# Fitting an antibody to a DUF7041 protein

A phenylalanine sits in a loop near the N terminus of our target, a DUF7041 domain-containing protein from Entelegynae. That loop and a group of helices form the site for an antibody Fv. Every structure and outcome here is a computational prediction, and none comes from an assay.

Target, possibly one domain of the protein: MTQSVEDISFVSRVVVKIPPVWKTNIPPWLKQCETAFSLARITNDETKFSHLIANIDSETLEHVSDIILNLPVTDKYLTLKNRLTSEFQDTETQQIKKTTV

Starting design: VH: EVQLQESGPGLVQPSQSLSITCTVSGFFSYILPVHWVRQSPGKGLEWLGVIELLGKAYYNAAFISRLSISKDNSKSQVFFKMNSLQTNDTAIYFCVRDSRKTGVPEYWGQGTLVTVSA VL: DVLMTQTPLSLPVSLGDQASISCRSSQTLLDKYGNTFLEWYLQKPGQSPKLLIYKASNRASGVPDRFSGSGSGTDFTLKISRVEAADLGVYYCFQSLHSPFTFGGGTKLEIK

The predicted pose of the binder on its target:
Amino acid sequence: MTQSVEDISFVSRVVVKIPPVWKTNIPPWLKQCETAFSLARITNDETKFSHLIANIDSETLEHVSDIILNLPVTDKYLTLKNRLTSEFQDTETQQIKKTTV
Amino acid sequence: EVQLQESGPGLVQPSQSLSITCTVSGFFSYILPVHWVRQSPGKGLEWLGVIELLGKAYYNAAFISRLSISKDNSKSQVFFKMNSLQTNDTAIYFCVRDSRKTGVPEYWGQGTLVTVSA
Amino acid sequence: DVLMTQTPLSLPVSLGDQASISCRSSQTLLDKYGNTFLEWYLQKPGQSPKLLIYKASNRASGVPDRFSGSGSGTDFTLKISRVEAADLGVYYCFQSLHSPFTFGGGTKLEIK
């Protein structure tokens, strides 16, 4: 038998349990996502990209919409991962302590 | 509220090509797959193909030699082109988007009637 | 191609009756993760199909609880516990596991 198809294997066909985004804790959240990919035996960069994009909320998507609309030729997931890490690691925004007098 | 709208030619002569544009409204509406389905009295509902976020299309093998699906995410548009039409291709053509909640095709356009007549 | 066989072709009912529609697939619709890719749609005259049931037994948003789906593997049933006028139209089952995705031939629910 040939491949059936390339099995239509976009996000709706393969269940990967991506936790809701941890906006104040992106690096550990990405580790959880990567563990979920590993358990599902997903290693392909484009497949990881598609699953992550399909499972993050609209607010988070706004921070990466340029990547989605102008897809990199290679390293789509890596590009997305780096963007999410940089966009949400602003500790000043997350840890502003007002010491007003 | 996701809305899909098909725009096509209405009348096509045999052996010519059919082009239909599906415009999908809603925030980030281009992320989820869009399917093409047609409905005719003789064959009922037929699934023709699907295109996903990255622009990869999958086709019903019966149509793969004459069907092309493509998209422009920046315009939230999906393009359907089918060559070598015959009278038995007369049908209502729908675009249908998956929903995030169900993971299956849920949002249908109103459909566009395409008549293939000499 | 997966053949989807619906019975009956036509189902005349009185309002308030229970209705039952069968769909049988020529191959299992259960994937390796335990999901069953069988949907039910209702198409009313002059309208596009509307999703009623997804993954065999889950009601879509806004679908009344008098609609229920059941079955697994290759044998599926849609039940309507108390038919209302708004339920009249043609019901289709649909499989989206095996390419090409395929529809049943339809079951017309109509008044006696």
């Amino acid at each position: 038998m040939t491949q059936s198809v390339e099995d239509i294997s976009f996000v709706s066909r393969v269940v990967v349990k991506i936790p809701p985004v941890w906006k104040t804790n992106i690096p550990p959240w990405l580790k959880q996502c990567e563990t979920a990919f590993s358990l599902a035996r997903i290693t392909n960069d484009e497949t990881k990209f598609s699953h992550l994009i399909a499972n993050i909320d609209s607010e988070t998507l706004e921070h990466v919409s340029d990547i989605i609309l102008n897809l990199p030729v290679t390293d789509k997931y890596l590009t997305l991962k780096n963007r999410l890490t940089s966009e949400f690691q602003d500790t000043e925004t997350q840890q502003i302590k007002k010491t007003t007098v | 509220e996701v809305q899909l709208q098909e725009s096509g030619p209405g009348l096509v002569q045999p052996s010519q090509s059919l082009s239909i544009t599906c415009t999908v409204s809603g925030f980030f509406s281009y992320i989820l797959p869009v399917h093409w389905v047609r409905q005719s009295p003789g064959k009922g509902l037929e699934w023709l193909g699907v295109i996903e976020l990255l622009g990869k299309a999958y086709y019903n093998a019966a149509f793969i030699s004459r069907l092309s699906i493509s998209k422009d995410n920046s315009k939230s548009q999906v393009f359907f082109k089918m060559n070598s039409l015959q009278t038995n291709d007369t049908a209502i053509y729908f675009c249908v988007r998956d929903s995030r909640k169900t993971g299956v095709p849920e949002y249908w356009g109103q459909g566009t009637l395409v008549t293939v007549s000499a | 191609d997966v053949l989807m066989t619906q019975t009956p072709l036509s189902l005349p009912v009185s309002l308030g009756d229970q209705a039952s529609i069968s769909c049988r697939s020529s191959q299992t619709l259960l994937d390796k993760y335990g999901n069953t890719f069988l949907e039910w749609y209702l198409q009313k005259p002059g309208q596009s199909p509307k999703l009623l049931i997804y993954k065999a037994s889950n009601r879509a948003s806004g679908v009344p609880d008098r609609f229920s789906g059941s079955g697994s593997g290759t044998d599926f049933t849609l039940k309507i516990s108390r038919v209302e006028a708004a339920d009249l139209g043609v019901y289709y089952c649909f499989q989206s596991l095996h390419s090409p995705f395929t529809f049943g031939g339809g079951t017309k629910l109509e008044i006696k």

Numbering is sequential along each chain. Antibody residues are marked VH or VL, and unmarked residues belong to the target.

At the start, VH V50 and VH Y58 meet that phenylalanine, F10. CDR-H1 and CDR-H2 lie against the helices, while VL gathers around R13. Each variant is compared with the working design, the best so far.

## 1. VH R100Y and VL S96W

Q: What do aromatic rings do in the two CDR3 loops?

A: VH R100Y with VL S96W ranks worse. The tyrosine lies against A54 and N55 but loses arginine's hydrogen bond to the A54 backbone. The tryptophan keeps a backbone bond to R13, although the pose shifts and VL F101 leaves that residue. Either mutation could be responsible.

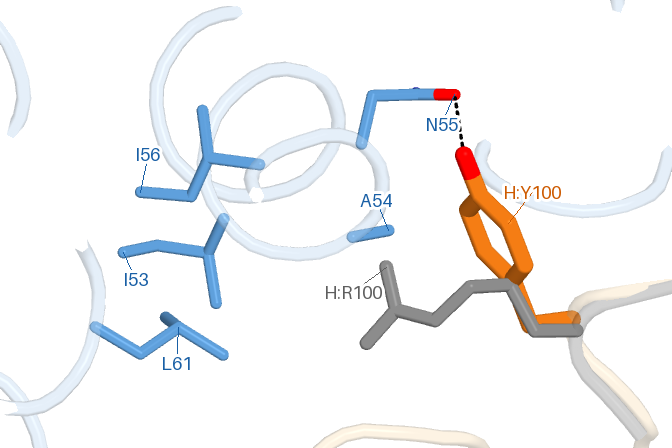
VH R100Y near I53, A54 and N55, with the old side chain gray, the new one orange and target residues blue. Here and below, any dashes link polar atoms that lie close in one sampled model; the description keeps to bonds found in a majority of the models.

## 2. VH E52Y/L53V

Q: How does CDR-H2 respond when one residue grows and its neighbor shrinks?

A: VH E52Y/L53V ranks far worse. The original glutamate only grazes S50, while the leucine meets F49 and I53. Crowding or lost hydrophobic contact is plausible, but there is no reliable pose to check.

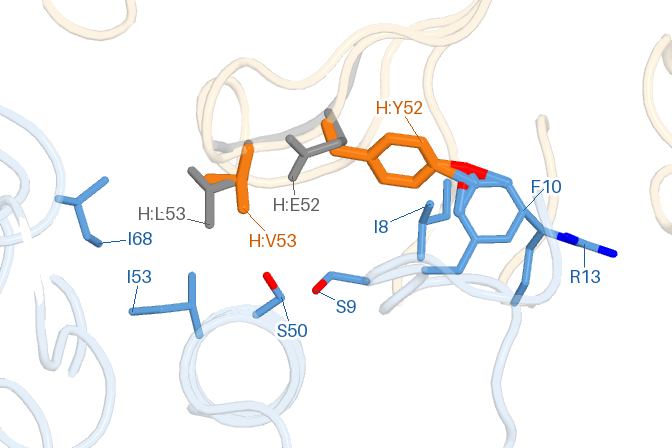
VH E52Y/L53V with F10, S50 and I53.

## 3. VL D31E/S99M

Q: What happens when two side chains without steady contacts get longer?

A: VL D31E/S99M ranks better and becomes the working design. The methionine in CDR-L3 reaches F10, and the glutamate in CDR-L1 brushes V15, though VL F101 loses R13. A flexible, nonpolar side chain suits an aromatic ring and may explain the gain, but the mutations arrive together.

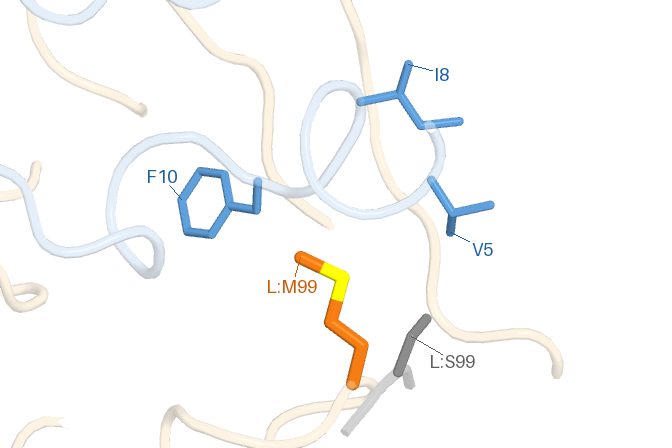
VL S99M with V5, I8 and F10.

## 4. VH L54F and VL Y33F

Q: Does phenylalanine suit these spots in CDR-H2 and CDR-L1?

A: VH L54F plus VL Y33F ranks worse. VH F54 has the same partners as the leucine: E46, F49, L71 and K76. Meanwhile VL F33 lets go of V15, and VH L53 of I53, which may account for the drop.

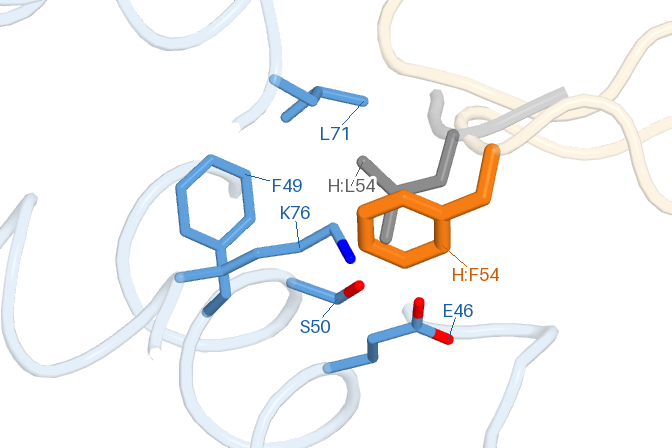
VH L54F among E46, F49, L71 and K76.

## 5. VH L53F and VL S96L

Q: What about more hydrophobic bulk in CDR-H2 and CDR-L3?

A: The pairing of VH L53F and VL S96L ranks worse. The ring extends beyond I53 to F49, I68 and L71. However, the serine's hydrogen bonds to R13 vanish, as does the contact between VL F37 and R13. Those losses may outweigh the extra packing.

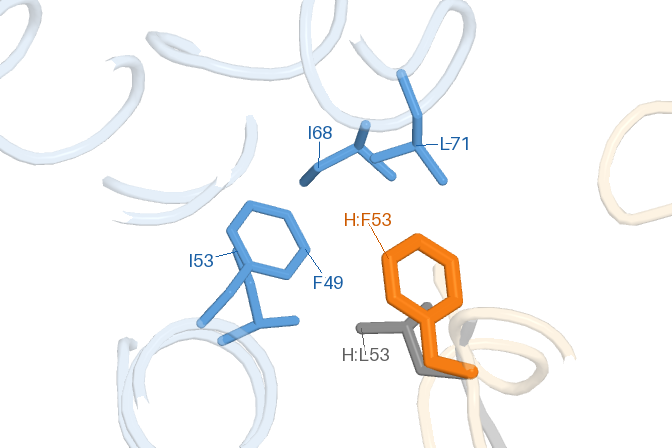
VH L53F with F49, I53, I68 and L71.

## 6. VH Y30F/R100D

Q: What follows from removing a CDR-H1 hydroxyl and reversing a CDR-H3 charge?

A: VH Y30F/R100D ranks far worse. Phenylalanine still covers I68 and L69, but aspartate loses the bond to the A54 backbone. The aspartate is the likelier cause, since its short, acidic side chain cannot donate a hydrogen bond to a carbonyl as arginine does.

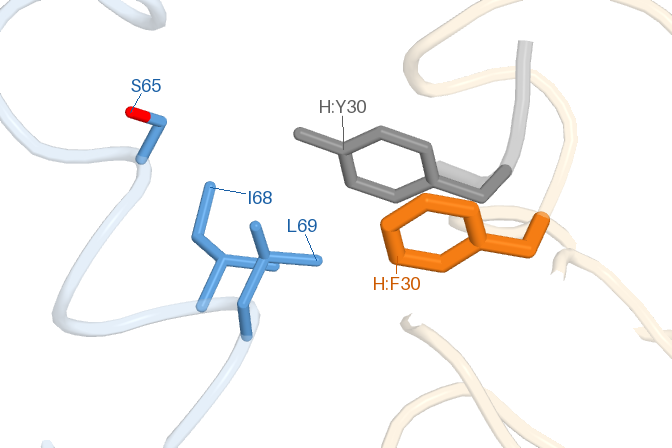
VH Y30F beside S65, I68 and L69.

## 7. VH Y30E/E52I

Q: Can CDR-H1 take on an acid while CDR-H2 gives one up?

A: With VH Y30E/E52I, the design ranks far worse. The mutations remove a ring that rests on I68 and L69, and a glutamate that now touches F10 and bonds to the V11 backbone. The variant cannot be placed with confidence, so the cause stays open.

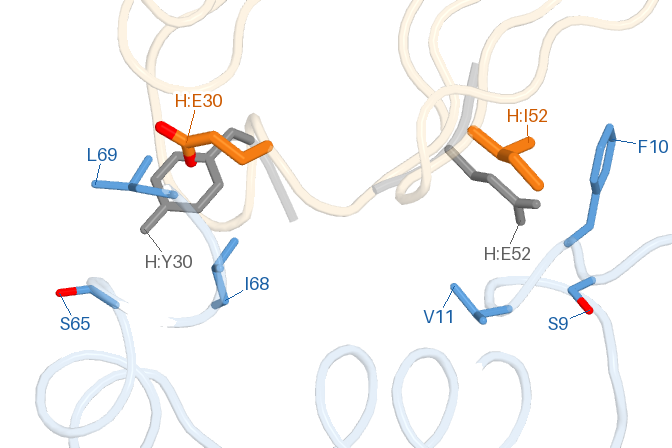
VH Y30E/E52I with F10, V11, I68 and L69.

## 8. VH I31L/P33G and VL E31T

Q: What does reshaping both CDR1 loops do?

A: VH I31L/P33G with VL E31T ranks far worse and yields no dependable pose. In the working design, VH I31 meets I53 and L61, VH P33 meets F10, and VL E31 skims V15. Replacing rigid proline with glycine may loosen a loop that serves both parts of the site.

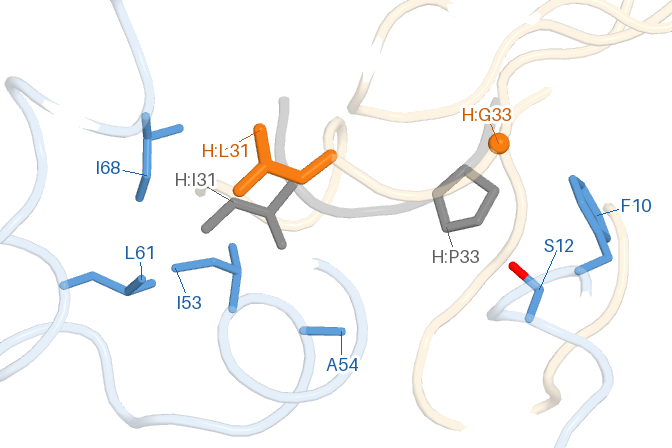
VH I31L/P33G with F10, I53 and L61.

## 9. VH Y30E and VL E31D

Q: How does the CDR-H1 glutamate fare alongside a VL reversion?

A: VH Y30E with VL E31D ranks worse. The glutamate keeps L69 but loses I68, and the aspartate sits near the like charge of E6. Both placements look unfavorable. The milder drop than in variant 7 suggests that VH E52I contributes there.

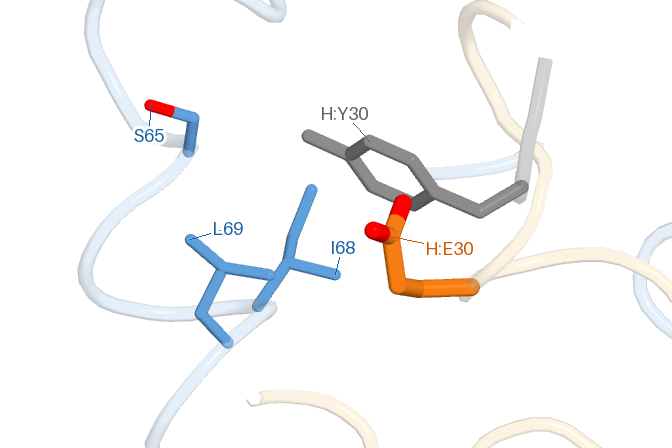
VH Y30E beside S65, I68 and L69.

## 10. VH E52D/L54F and VL Y33F

Q: What if a shorter acid joins the mutations of variant 4?

A: VH E52D/L54F with VL Y33F ranks better, and all three are carried forward. The aspartate contacts S12 in place of F10 and V11, and VH F54 retains the leucine's partners. VL F33 spreads from V15 to V16, A40 and I42, while VL N35 bonds to the V15 backbone.

Only VH E52D separates this from variant 4, so it makes the difference in this combination. The shorter acid may let the target's loop settle differently.

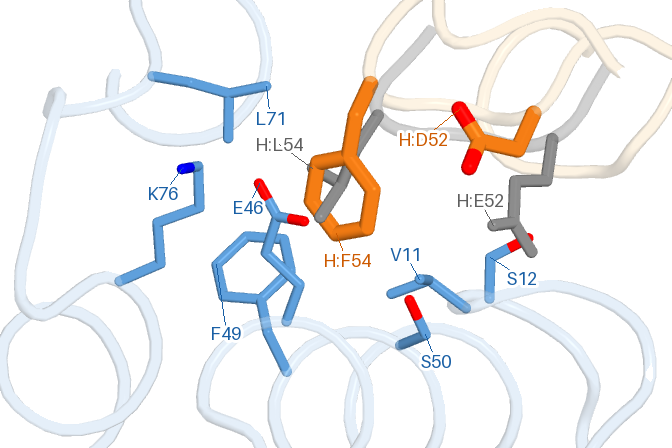
VH E52D/L54F with V11, S12, F49 and L71.

## 11. VH P33H/K56I

Q: Is there room for histidine beside F10, along with isoleucine in CDR-H2?

A: VH P33H/K56I ranks far worse, with no trustworthy pose. The lysine has no steady partner to lose, whereas the proline lies against F10. Together with variant 8, this hints that proline's shape matters, though neither variant isolates it.

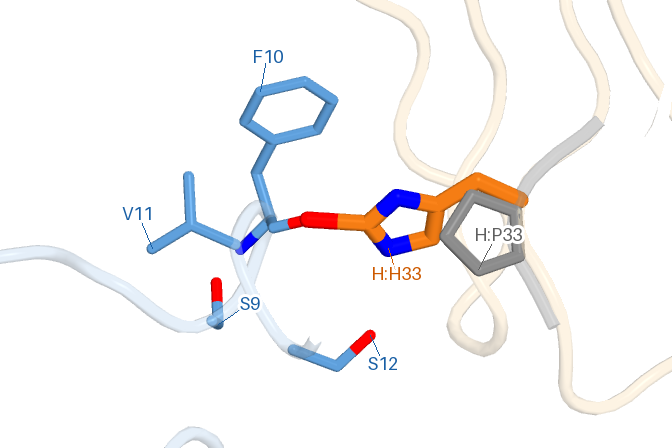
VH P33H with S9, F10, V11 and S12.

## 12. VH I31V and VL S96R

Q: How do a smaller hydrophobe in CDR-H1 and an arginine in CDR-L3 combine?

A: Together, VH I31V and VL S96R rank far worse. Valine holds I53 and I68 but misses L61. The arginine loses the backbone bond to R13 and only grazes V5, while VL M99 leaves S9 and F10. A bulky positive residue near R13 may disturb the fit of CDR-L3.

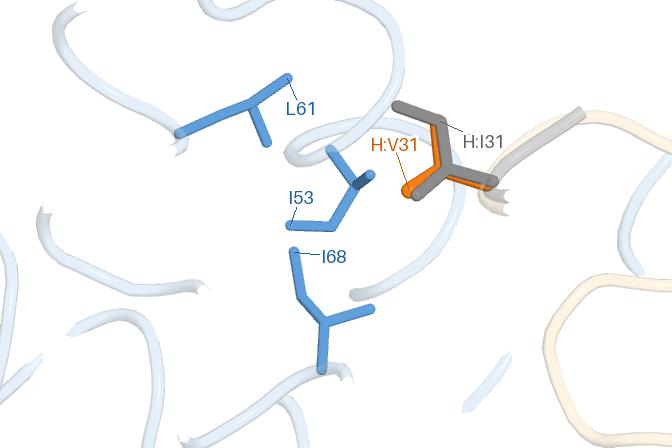
VH I31V with I53, L61 and I68.

## 13. VH I31V/F54L and VL F33Y

Q: What if that valine comes with both new phenylalanines reverted?

A: VH I31V/F54L with VL F33Y ranks worse. The leucine keeps the ring's partners, but valine again misses L61, and the tyrosine retains only V15. Reduced hydrophobic coverage is a reasonable explanation, though it cannot be pinned on one mutation.

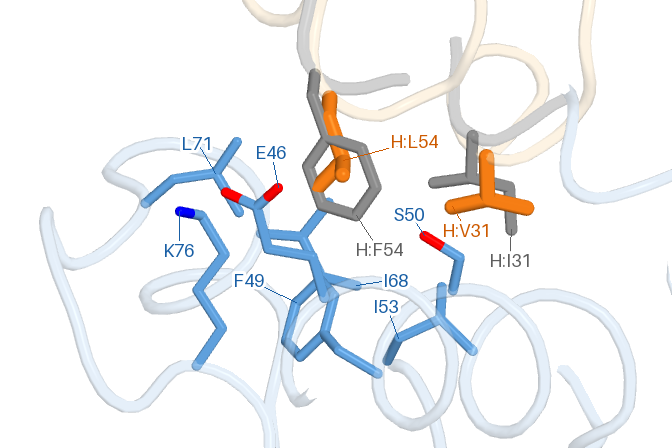
VH I31V/F54L with F49, I53, I68 and L71.

## 14. VH I31F and VL F37L/F101V

Q: Can VH gain a ring while VL sheds two?

A: Combining VH I31F with VL F37L/F101V ranks far worse. The VH ring may crowd I53, L61 and I68. The VL mutations shrink side chains that meet R13 and V15, and S9 and F10, respectively. The pose is too uncertain to distinguish these effects.

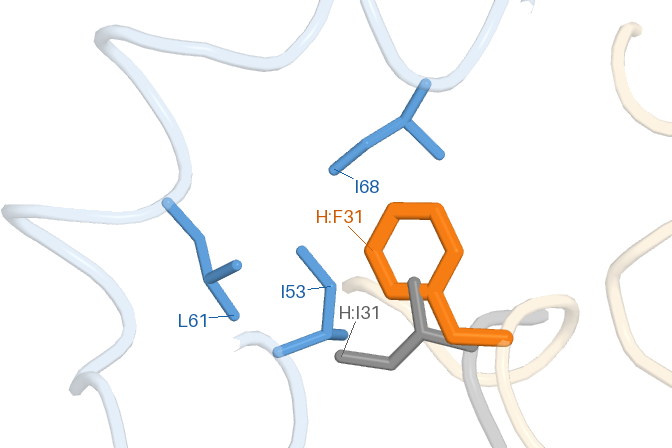
VH I31F with I53, L61 and I68.

## 15. VH I31V/F54L and VL M99T

Q: What comes of trimming three hydrophobic side chains?

A: VH I31V/F54L with VL M99T ranks worse. Leucine preserves its position's contacts, valine loses L61, and threonine gives up S9 and F10. The pose shifts and VH P33 also leaves F10, so poorer coverage of that ring may contribute.

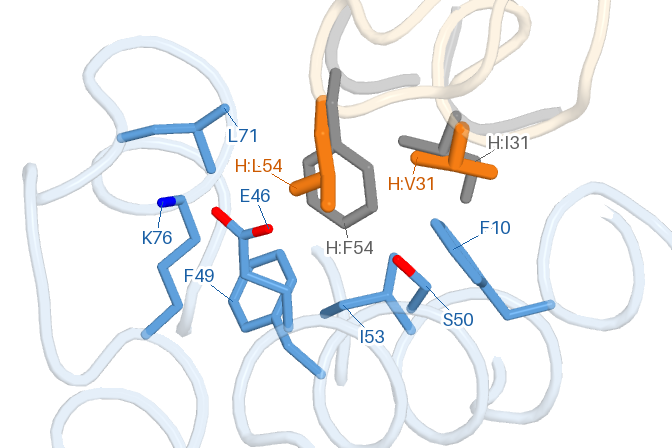
VH I31V/F54L with F10, F49, I53 and L71.

## 16. VH K56H and VL L97R

Q: What do histidine and arginine do at two largely unengaged positions?

A: VH K56H with VL L97R ranks better, giving a new working design. Where lysine has no steady contact, histidine rests against E46 and hydrogen bonds to it. Arginine replaces a leucine that skims S9 and R13, forming a hydrogen bond to S4 and a salt bridge with E6.

The pose shifts and VH I31 loses L61, so that contact is not indispensable. The new polar pairings plausibly compensate, though their separate shares are unknown.

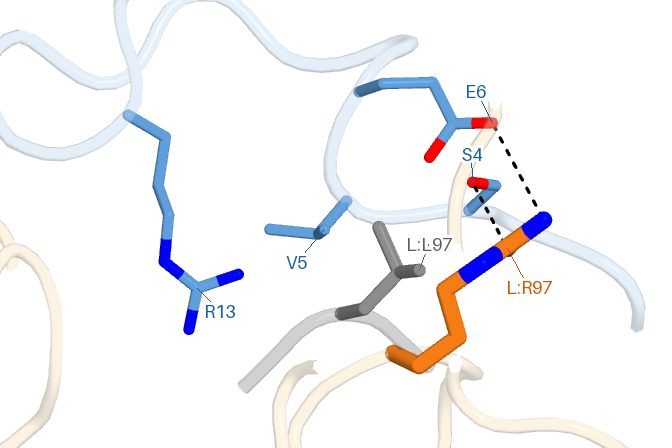
VL L97R with S4, V5, E6 and R13.

## 17. VH D52N/L53I/D98G

Q: What happens when two acids go and a leucine changes its branching?

A: VH D52N/L53I/D98G ranks far worse. Glycine loses the hydrogen bond to S12, isoleucine has only a glancing contact with F49, and asparagine trades F10 for the I8 backbone. In the shifted pose, VH F27 and VH F28 leave E62, suggesting that the disruption spreads to CDR-H1.

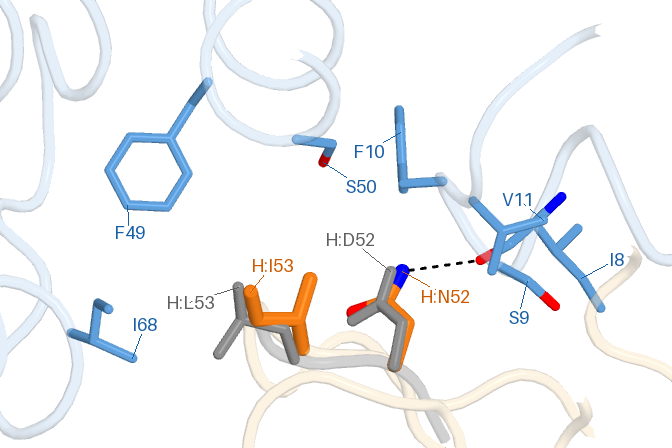
VH D52N/L53I with I8, F10, F49 and S50.

## 18. VH L32I/F54D

Q: How does an acid facing F49 fare, paired with an isomer swap in CDR-H1?

A: VH L32I/F54D ranks far worse, and no credible pose emerges. The original leucine meets V11 and S12, and the ring meets S9, E46, F49, L71 and K76. Aspartate would put a charge beside hydrophobic residues and acidic E46, a likely but unconfirmed cause.

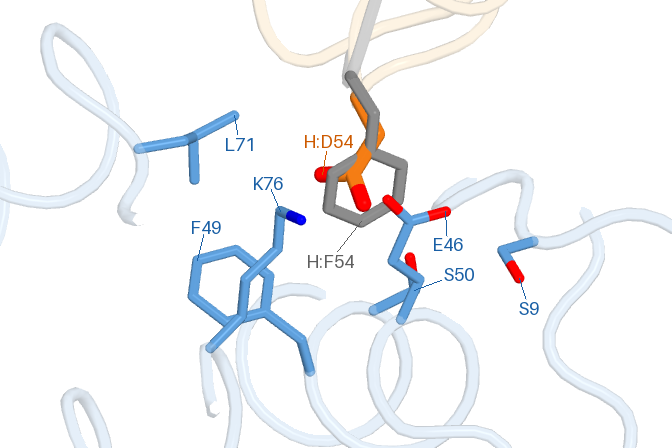
VH F54D, laid onto the earlier design's pose, with E46, F49, L71 and K76.

## The resulting design

Variant 16 is the best overall, ranking far better than the start, with a confidently predicted interface. It carries VH E52D/L54F/K56H and VL D31E/Y33F/L97R/S99M.

Final design: VH: EVQLQESGPGLVQPSQSLSITCTVSGFFSYILPVHWVRQSPGKGLEWLGVIDLFGHAYYNAAFISRLSISKDNSKSQVFFKMNSLQTNDTAIYFCVRDSRKTGVPEYWGQGTLVTVSA VL: DVLMTQTPLSLPVSLGDQASISCRSSQTLLEKFGNTFLEWYLQKPGQSPKLLIYKASNRASGVPDRFSGSGSGTDFTLKISRVEAADLGVYYCFQSRHMPFTFGGGTKLEIK

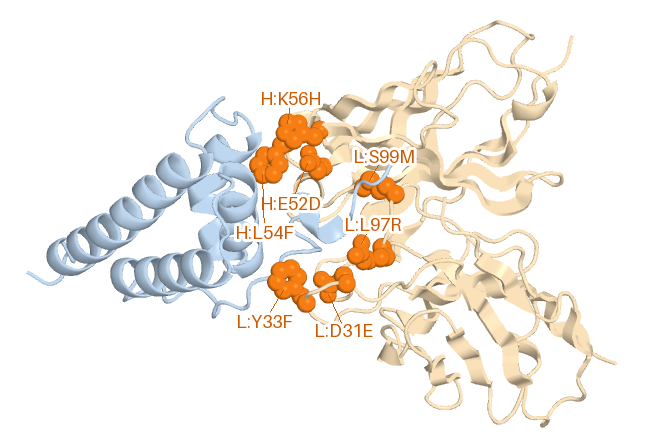
The final complex, with the target pale blue, the antibody pale orange and side chains that differ from the start as orange spheres.

## What this target wants

Along the helices, the predictions favor hydrophobic coverage: aromatic VH F28 and VH Y30 around I68, VH I31 on I53, and VH L53 and VH F54 against F49. Around F10, they favor VH P33, VH V50 and VH Y58, plus the short acid VH D52 in company with VH F54 and VL F33. Long, flexible VL M99 first meets F10 but ends up at Q3.

The favored polar residues each have a partner. VH D98 bonds to S12, VH R100 to the backbone around A54, and small VL S96 to R13. At the edges, VH H56 pairs with E46 and VL R97 with E6.

Because the mutations come in groups, the cautions are provisional. The predictions disfavor variants that enlarge VL S96, replace VH I31, VH P33 or VH R100, or put acids in place of VH Y30 or VH F54. They lean toward preserving that central fit and adding complementary contacts around it.